Interviewer: The target is a DUF3785 domain-containing protein from Bacillota: MNYIFKYEDKEIKLSKDNLIEVINDEEMPIEDINIETIIKLLNEGEDVKFEKAYYSTPCEKCDSNFKEKRNISEYLEYYFYVYTKDNKFVISDISKEYENLTYNRLELEGKVDNSYIVTVIVCANCNEYLVQIEEIEV

The starting nanobody, numbered sequentially, is: QVQLQESGGGLVQPGGSLRLSCAASGSISGADGVGWYRQAPGKQREPVAISRKGFDPFYAEPVKGRFTISRDNAQNKVYLQMNSLKPEDTAVYYCWLQNKRYREESWGQGTQVTVSS

Modelled complex:
């Protein structure tokens, strides 16, 4: 399973093959999330749009091969929310099932008890990517 | 909604220094990103320096080694120390803040920096 999008006439594919790492929250990890879950969610989302983001860390592959000719600090980023119950994935704000719902309503109904930001960060040049999962602190 | 207000711009000679300050109306300690962009006449707005939670600061290539971003979370301020200024640094400088928790992105009104002999 993969997710495909376009950026500046370039087709970018996100799959297991070009994933660097899924960085789960260190203190409150989600027990049952993996890259296949994240790719499925990206494919379900209607308005998924990656945008430019600037990070200090150069892409290791691009930096070693193309240092002199590139803005190696340019990344594409998309973030979305994931909601859990007892540290297990329940639903995302980009899930089809989330249409017409809110976190607060689900929490009041006892269906969720925690929120996370999932950030997908893609090197704009070589398309290697990482996923960062962080608990939203209240 | 966090509001941002820049100060510290002005006219300076080449080789000189300026320190820009950005005052935020709310807490910046939880922000996912804070930083500075600039826009020269006839050009698109471009990043200058960005501080992101969990990462070393980003600096655009033309300013590396000359500019330093810092912040004071207790006073909700972001700073840009600009040294060895060049005419090419002439632009309006904008403070920027991103808070992903609220899907919020805030911009200041800008402060003019002019580097001229």
């Amino acid at each position: 399973m993969n997710y495909i999008f376009k950026y500046e006439d370039k087709e970018i594919k996100l799959s297991k093959d070009n994933l660097i790492e899924v960085i789960n929250d260190e203190e409150m990890p989600i027990e049952d999330i993996n890259i296949e879950t994240i790719i499925k969610l990206l494919n379900e989302g209607e308005d998924v749009k990656f945008e430019k983001a600037y990070y200090s860390t150069p892409c290791e592959k691009c930096d070693s091969n193309f240092k002199e000719k590139r803005n190696i600090s340019e990344y594409l980023e998309y973030y979305f929310y994931v909601y859990t119950k007892d540290n297990k994935f329940v639903i995302s704000d980009i899930s089809k099932e989330y249409e017409n719902l809110t976190y607060n309503r689900l929490e009041l109904e006892g269906k969720v008890d925690n929120s996370y930001i999932v950030t997908v960060i893609v090197c704009a040049n070589c398309n290697e990517y990482l996923v960062q999962i962080e608990e939203i602190e209240v | 909604q966090v509001q941002l207000q820049e100060s510290g711009g002005g006219l300076v000679q080449p080789g000189g220094s300026l320190r820009l300050s950005c005052a935020a109306s709310g807490s910046i300690s939880g922000a996912d990103g804070v930083g500075w962009y600039r826009q020269a006449p006839g050009k698109q707005r471009e990043p200058v320096a960005i501080s992101r939670k969990g990462f070393d600061p980003f600096y655009a290539e033309p300013v590396k080694g000359r500019f330093t971003i810092s912040r004071d979370n207790a006073q909700n301020k972001v700073y840009l120390q600009m040294n060895s200024l060049k005419p090419e640094d002439t632009a309006v400088y904008y403070c920027w803040l991103q808070n992903k928790r609220y899907r919020e992105e805030s911009w200041g009104q800008g402060t003019q920096v002019t580097v001229s002999s």

Designer: All structures and binding effects here are a model's predictions, not measurements.

Interviewer: Is G54->K + F55->R beneficial, detrimental or neutral?

Designer: Strongly detrimental, by prediction. In the binder's CDR2, G54 has no stable contact, while F55 rests against target Y55. The variant cannot be placed reliably, perhaps because arginine substitutes poorly for that ring. The starting design stays the parent.

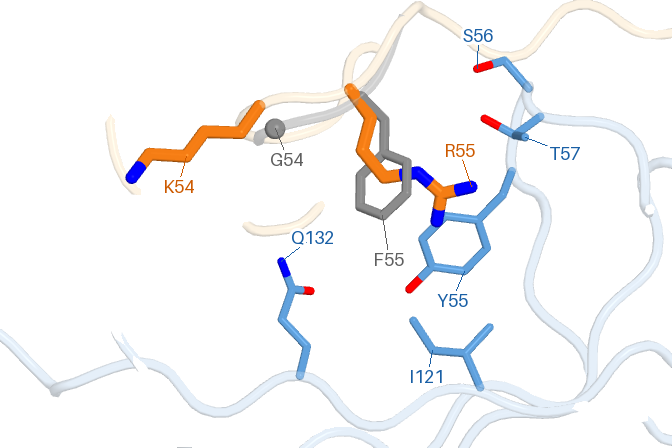
G54->K + F55->R overlaid on the parent's pose near target Y55 and Q132, with old side chains gray, new ones orange and target residues blue. The close-ups each come from a single predicted structure, whose polar contacts are dashed; the description keeps to bonds found in a majority of the models.

Interviewer: How does F55->V + F58->Y compare with the parent?

Designer: It probably underperforms by far. Binder F58, also in CDR2, touches target Y54, Y55 and S73. Valine shrinks position 55 and tyrosine adds a hydroxyl at 58; either might disturb this aromatic cluster, and no dependable pose emerges.

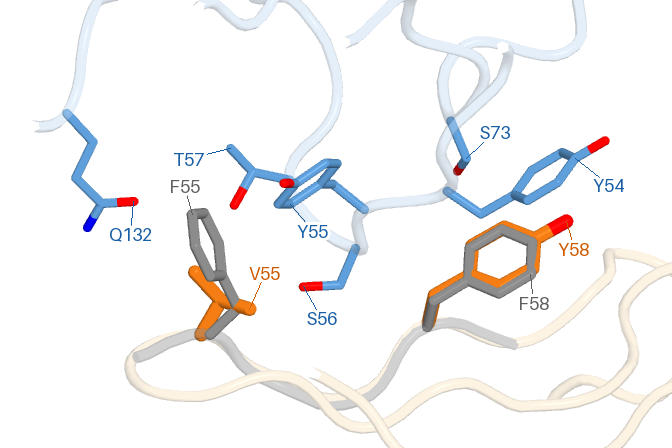
F55->V + F58->Y on the parent's pose, near target Y54, Y55 and S73.

Interviewer: Is F58->I + K100->W worth pursuing?

Designer: No, predicted binding is far worse, with no settled pose. In CDR3, binder K100 forms a salt bridge with target E77, lies against Y79 and hydrogen-bonds through its backbone to Y81. Tryptophan cannot supply the charge, and isoleucine removes the ring at 58.

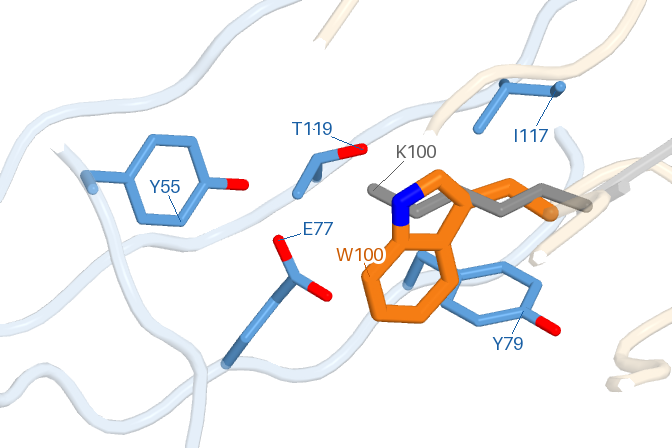
K100->W on the parent's pose, near target E77 and Y79.

Interviewer: Is I50->R + D56->F a tighter or looser binder?

Designer: Much looser, the model suggests, and its position is uncertain. In CDR2, I50 contacts target Y54, and D56's backbone hydrogen-bonds to target S56. Arginine brings charge to a hydrophobic contact, while phenylalanine could alter the loop's shape.

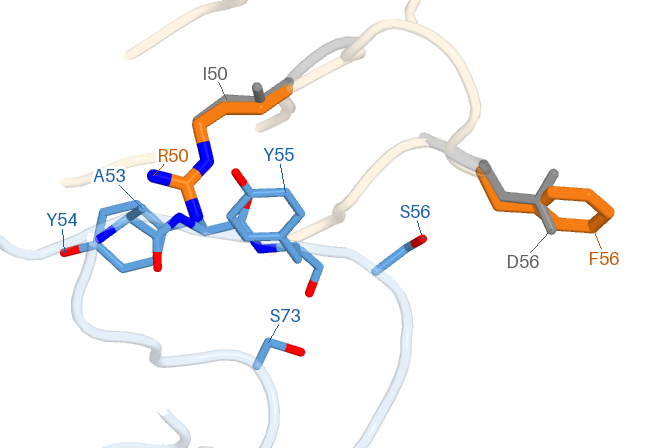
I50->R + D56->F on the parent's pose, near target Y54 and S56.

Interviewer: With D56->L + K100->M, does the binder hold on differently?

Designer: Yes, it is predicted to lose much of its hold and has no clear placement. Methionine is long and flexible like lysine but cannot form the salt bridge with target E77. That may matter, though leucine at 56 could also contribute.

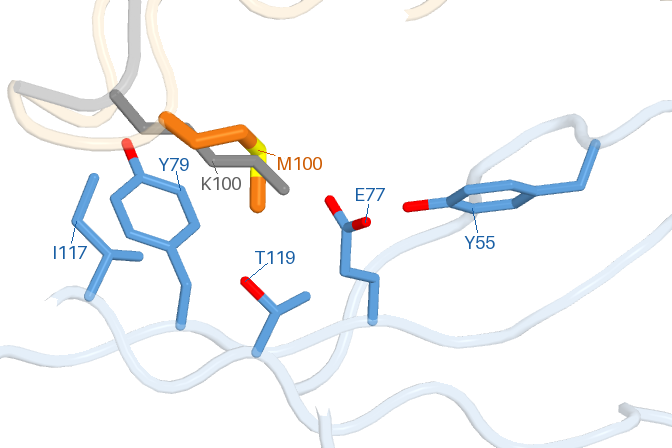
K100->M on the parent's pose, near target E77 and Y79.

Interviewer: Does G54->K + Y102->V tighten or loosen the modelled complex?

Designer: It tightens the modelled complex and becomes the parent. Binder K54 now grazes target Q132 and E134, where positive charge may suit the glutamate. In CDR3, valine brushes target Y81 just as tyrosine does. Neither replacement can take sole credit, but K54 is evidently tolerable, which casts suspicion on F55->R in the first design.

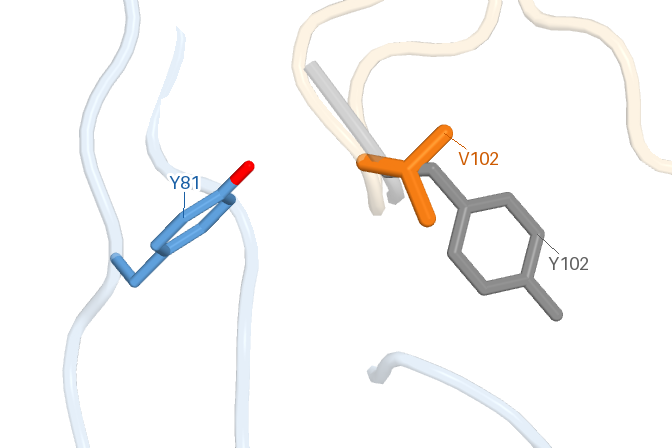
Y102->V beside target Y81.

Interviewer: Which label fits K53->R + K54->G?

Designer: Detrimental, in the prediction. In CDR2, R53 turns a faint contact with target E134 into a salt bridge, while G54 gives up the light contacts with Q132 and E134. Losing K54 may outweigh the gain, or arginine may carry its own cost. The parent keeps both lysines.

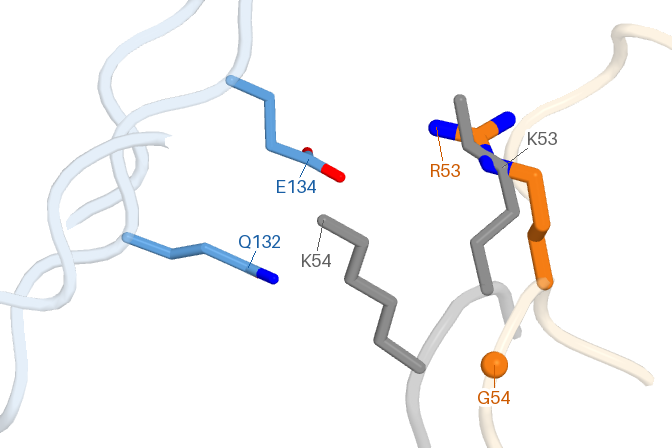
K53->R + K54->G beside target Q132 and E134.

Interviewer: How does G30->S + P57->N measure up?

Designer: It probably outperforms the parent, and takes over that role. Position 30 in CDR1 has no lasting target contact either way, and position 57 in CDR2 only skims target S56 before and after. The contacts don't explain the gain, though exchanging glycine and proline can change which shapes a loop prefers.

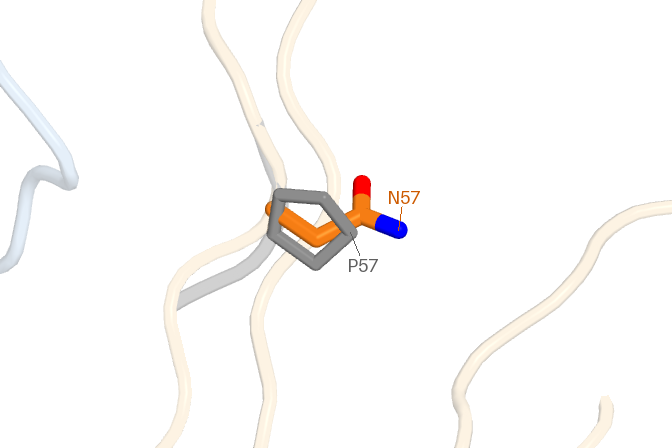
P57->N, with no target residue close enough to be drawn.

Interviewer: Does R52->E + F58->H merit pursuing?

Designer: No, it is expected to bind far worse, and the model cannot settle on a pose. In CDR2, R52 hydrogen-bonds to target Y54's backbone and leans on Y55. Glutamate reverses its charge, and histidine offers those tyrosines a smaller, more polar ring than F58 does.

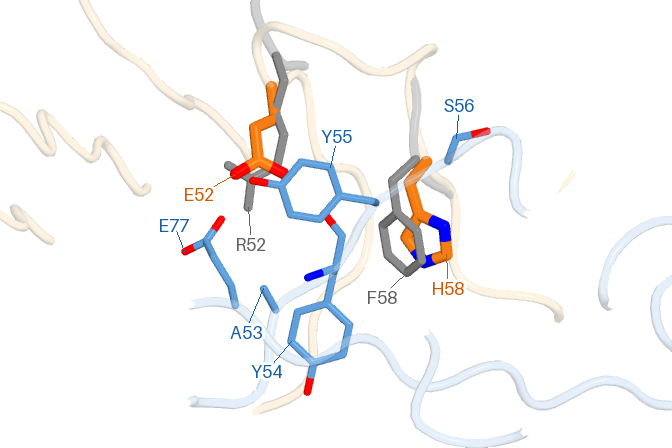
R52->E + F58->H on the parent's pose, near target Y54 and Y55.

Interviewer: Is K53->R + F55->R tighter or looser than the parent?

Designer: Far looser, by prediction, with no trustworthy pose. The earlier R53 design still has a defined interface, so losing F55's ring against target Y55 seems the likelier cause.

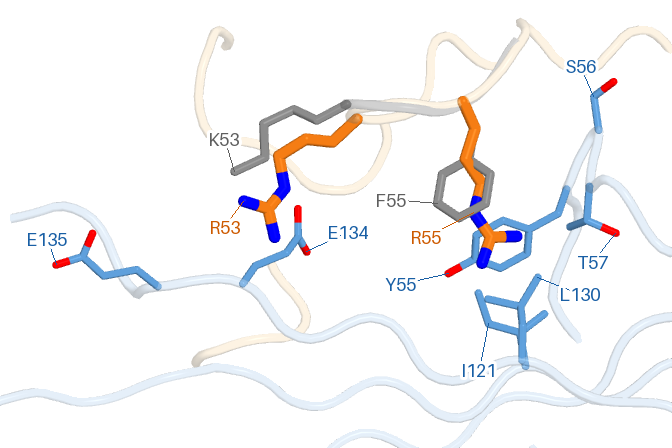
K53->R + F55->R on the parent's pose, near target Y55 and E134.

Interviewer: Does swapping in F55->R + K100->R change the hold?

Designer: Yes, the predicted hold is much weaker and the placement unclear. In this parent, binder K100 also touches target I117 and hydrogen-bonds to T119. Arginine keeps the charge for E77 but has a broader tip that may not fit. With F55->R present, it cannot be judged separately.

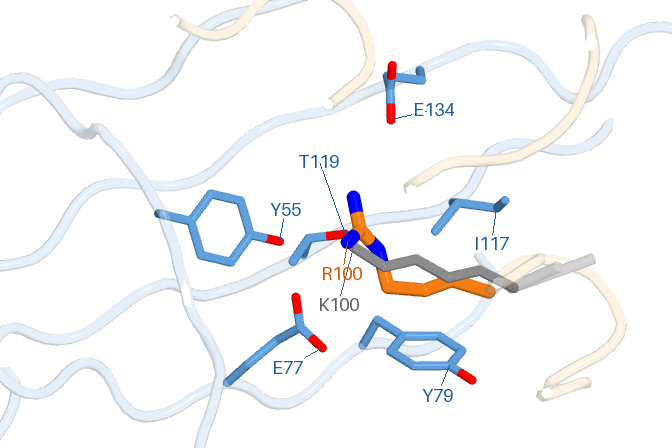
K100->R on the parent's pose, near target E77, I117 and T119.

Interviewer: In the model, does Q98->F + R103->M tighten or loosen the complex?

Designer: It loosens the modelled complex greatly, leaving the pose unresolved. In CDR3, Q98 only brushes target E77 and Y79, whereas R103 lies against Y79 and Y81 and forms a salt bridge with D93. Methionine cannot keep that bridge, and phenylalanine may crowd the site.

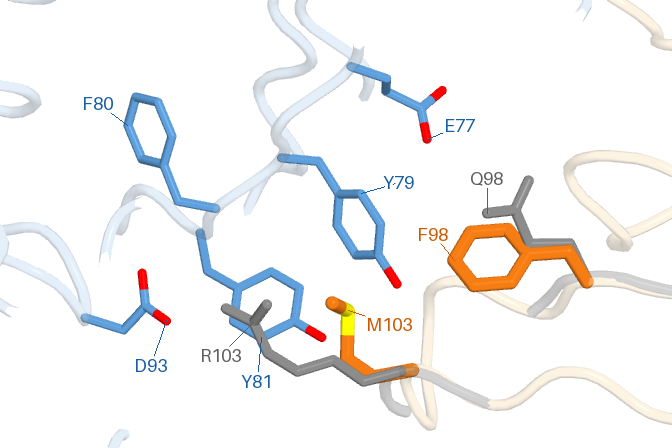
Q98->F + R103->M on the parent's pose, near target E77, Y79, Y81 and D93.

Interviewer: How would you label K54->E + Q98->F?

Designer: Strongly detrimental, as computed, without a reliable pose. Glutamate at binder position 54 could repel target E134. However, Q98->F appears in both this design and the previous one, so a bulky ring near target E77 is also suspect.

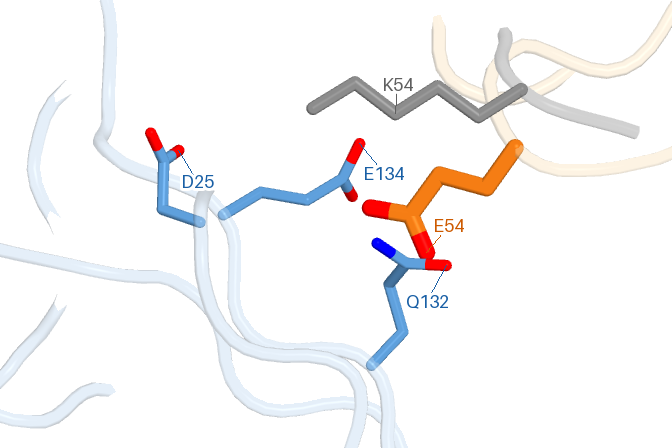
K54->E on the parent's pose, near target Q132 and E134.

Interviewer: How does D32->E + R103->I fare against the parent?

Designer: It probably falls far short, and cannot be positioned with confidence. Binder D32 in CDR1 already sits near the like-charged target E134, and a longer acid might increase the repulsion. Isoleucine at 103, like methionine, cannot pair with target D93.

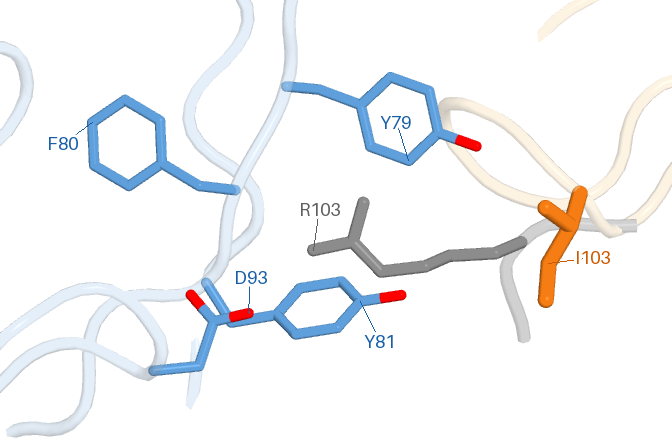
R103->I on the parent's pose, near target Y79, Y81 and D93.

Interviewer: Is R52->Y + K54->Y worth taking further?

Designer: No, predicted binding is far worse. Binder Y52 keeps the hydrogen bond to target Y54's backbone and nestles against target Y54 and Y55, but the binder's own Y54 finds no stable contact. Binder K100 loses its hydrogen bond to target T119, although the unfavorable approach of D32 to target E134 also disappears. Shedding two positive charges near acidic target residues may outweigh the extra packing.

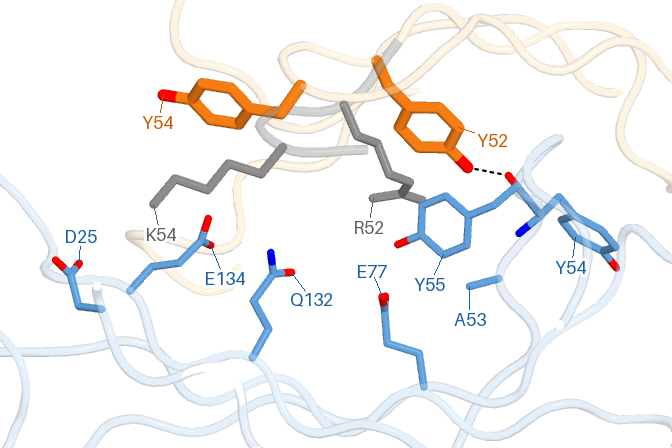
R52->Y + K54->Y beside target Y54, Y55, E77 and E134.

Interviewer: Is F55->Q + F58->Y tighter or looser?

Designer: Much looser, in the model, with no convincing pose. Glutamine replaces the ring against target Y55 with a polar amide. Binder Y58 is again paired with the loss of F55, so its own effect stays unknown.

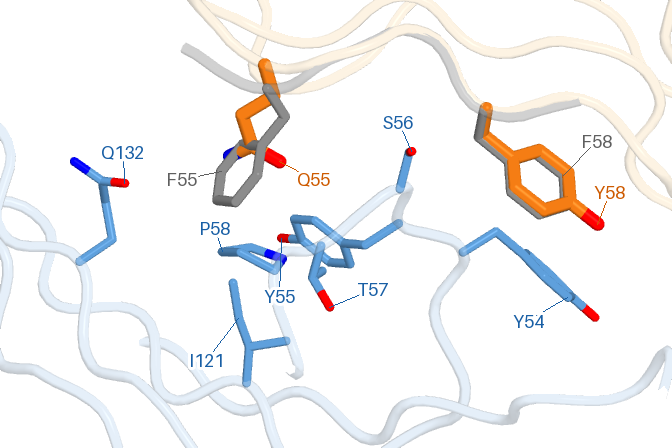
F55->Q + F58->Y on the parent's pose, near target Y54 and Y55.

Interviewer: Which design is best overall?

Designer: The one carrying G30->S + G54->K + P57->N + Y102->V, which has a confidently modelled interface and is predicted to bind far better than the start: QVQLQESGGGLVQPGGSLRLSCAASGSISSADGVGWYRQAPGKQREPVAISRKKFDNFYAEPVKGRFTISRDNAQNKVYLQMNSLKPEDTAVYYCWLQNKRVREESWGQGTQVTVSS

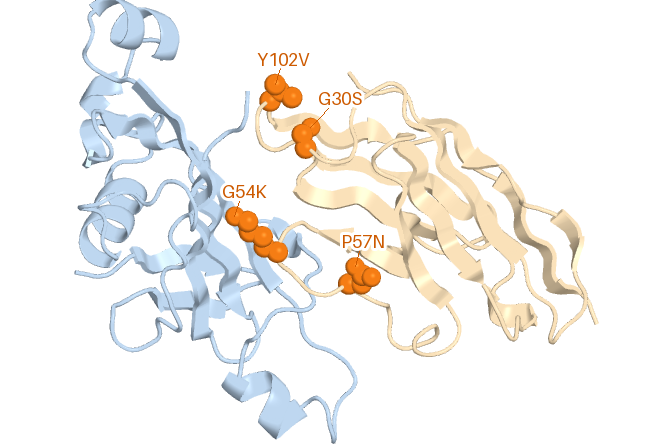
The final complex, with the target pale blue, the binder pale orange and side chains that differ from the start as orange spheres.

Interviewer: What does this target want from a binder?

Designer: The predictions favor hydrophobic cover for target Y54 and Y55, supplied by binder P47, I50, F55 and F58, with R52 bonding to the target backbone. Framework E61 adds a contact with target N71.

In CDR3, they favor long, positive side chains that reach an acid while lying against tyrosines: K100 for target E77, and R103 for target D93. Binder R101 touches target I136 and bonds to E137's backbone, and the backbones of K100 and R101 both bond to target Y81.

The gains come at the margins, with binder K54 plus V102 and S30 plus N57. Since every replacement comes paired, individual effects remain inferences. Still, the predictions argue against removing the rings at binder positions 55 and 58, neutralizing 52, 100 or 103, putting phenylalanine at 98, or adding negative charge near target E134.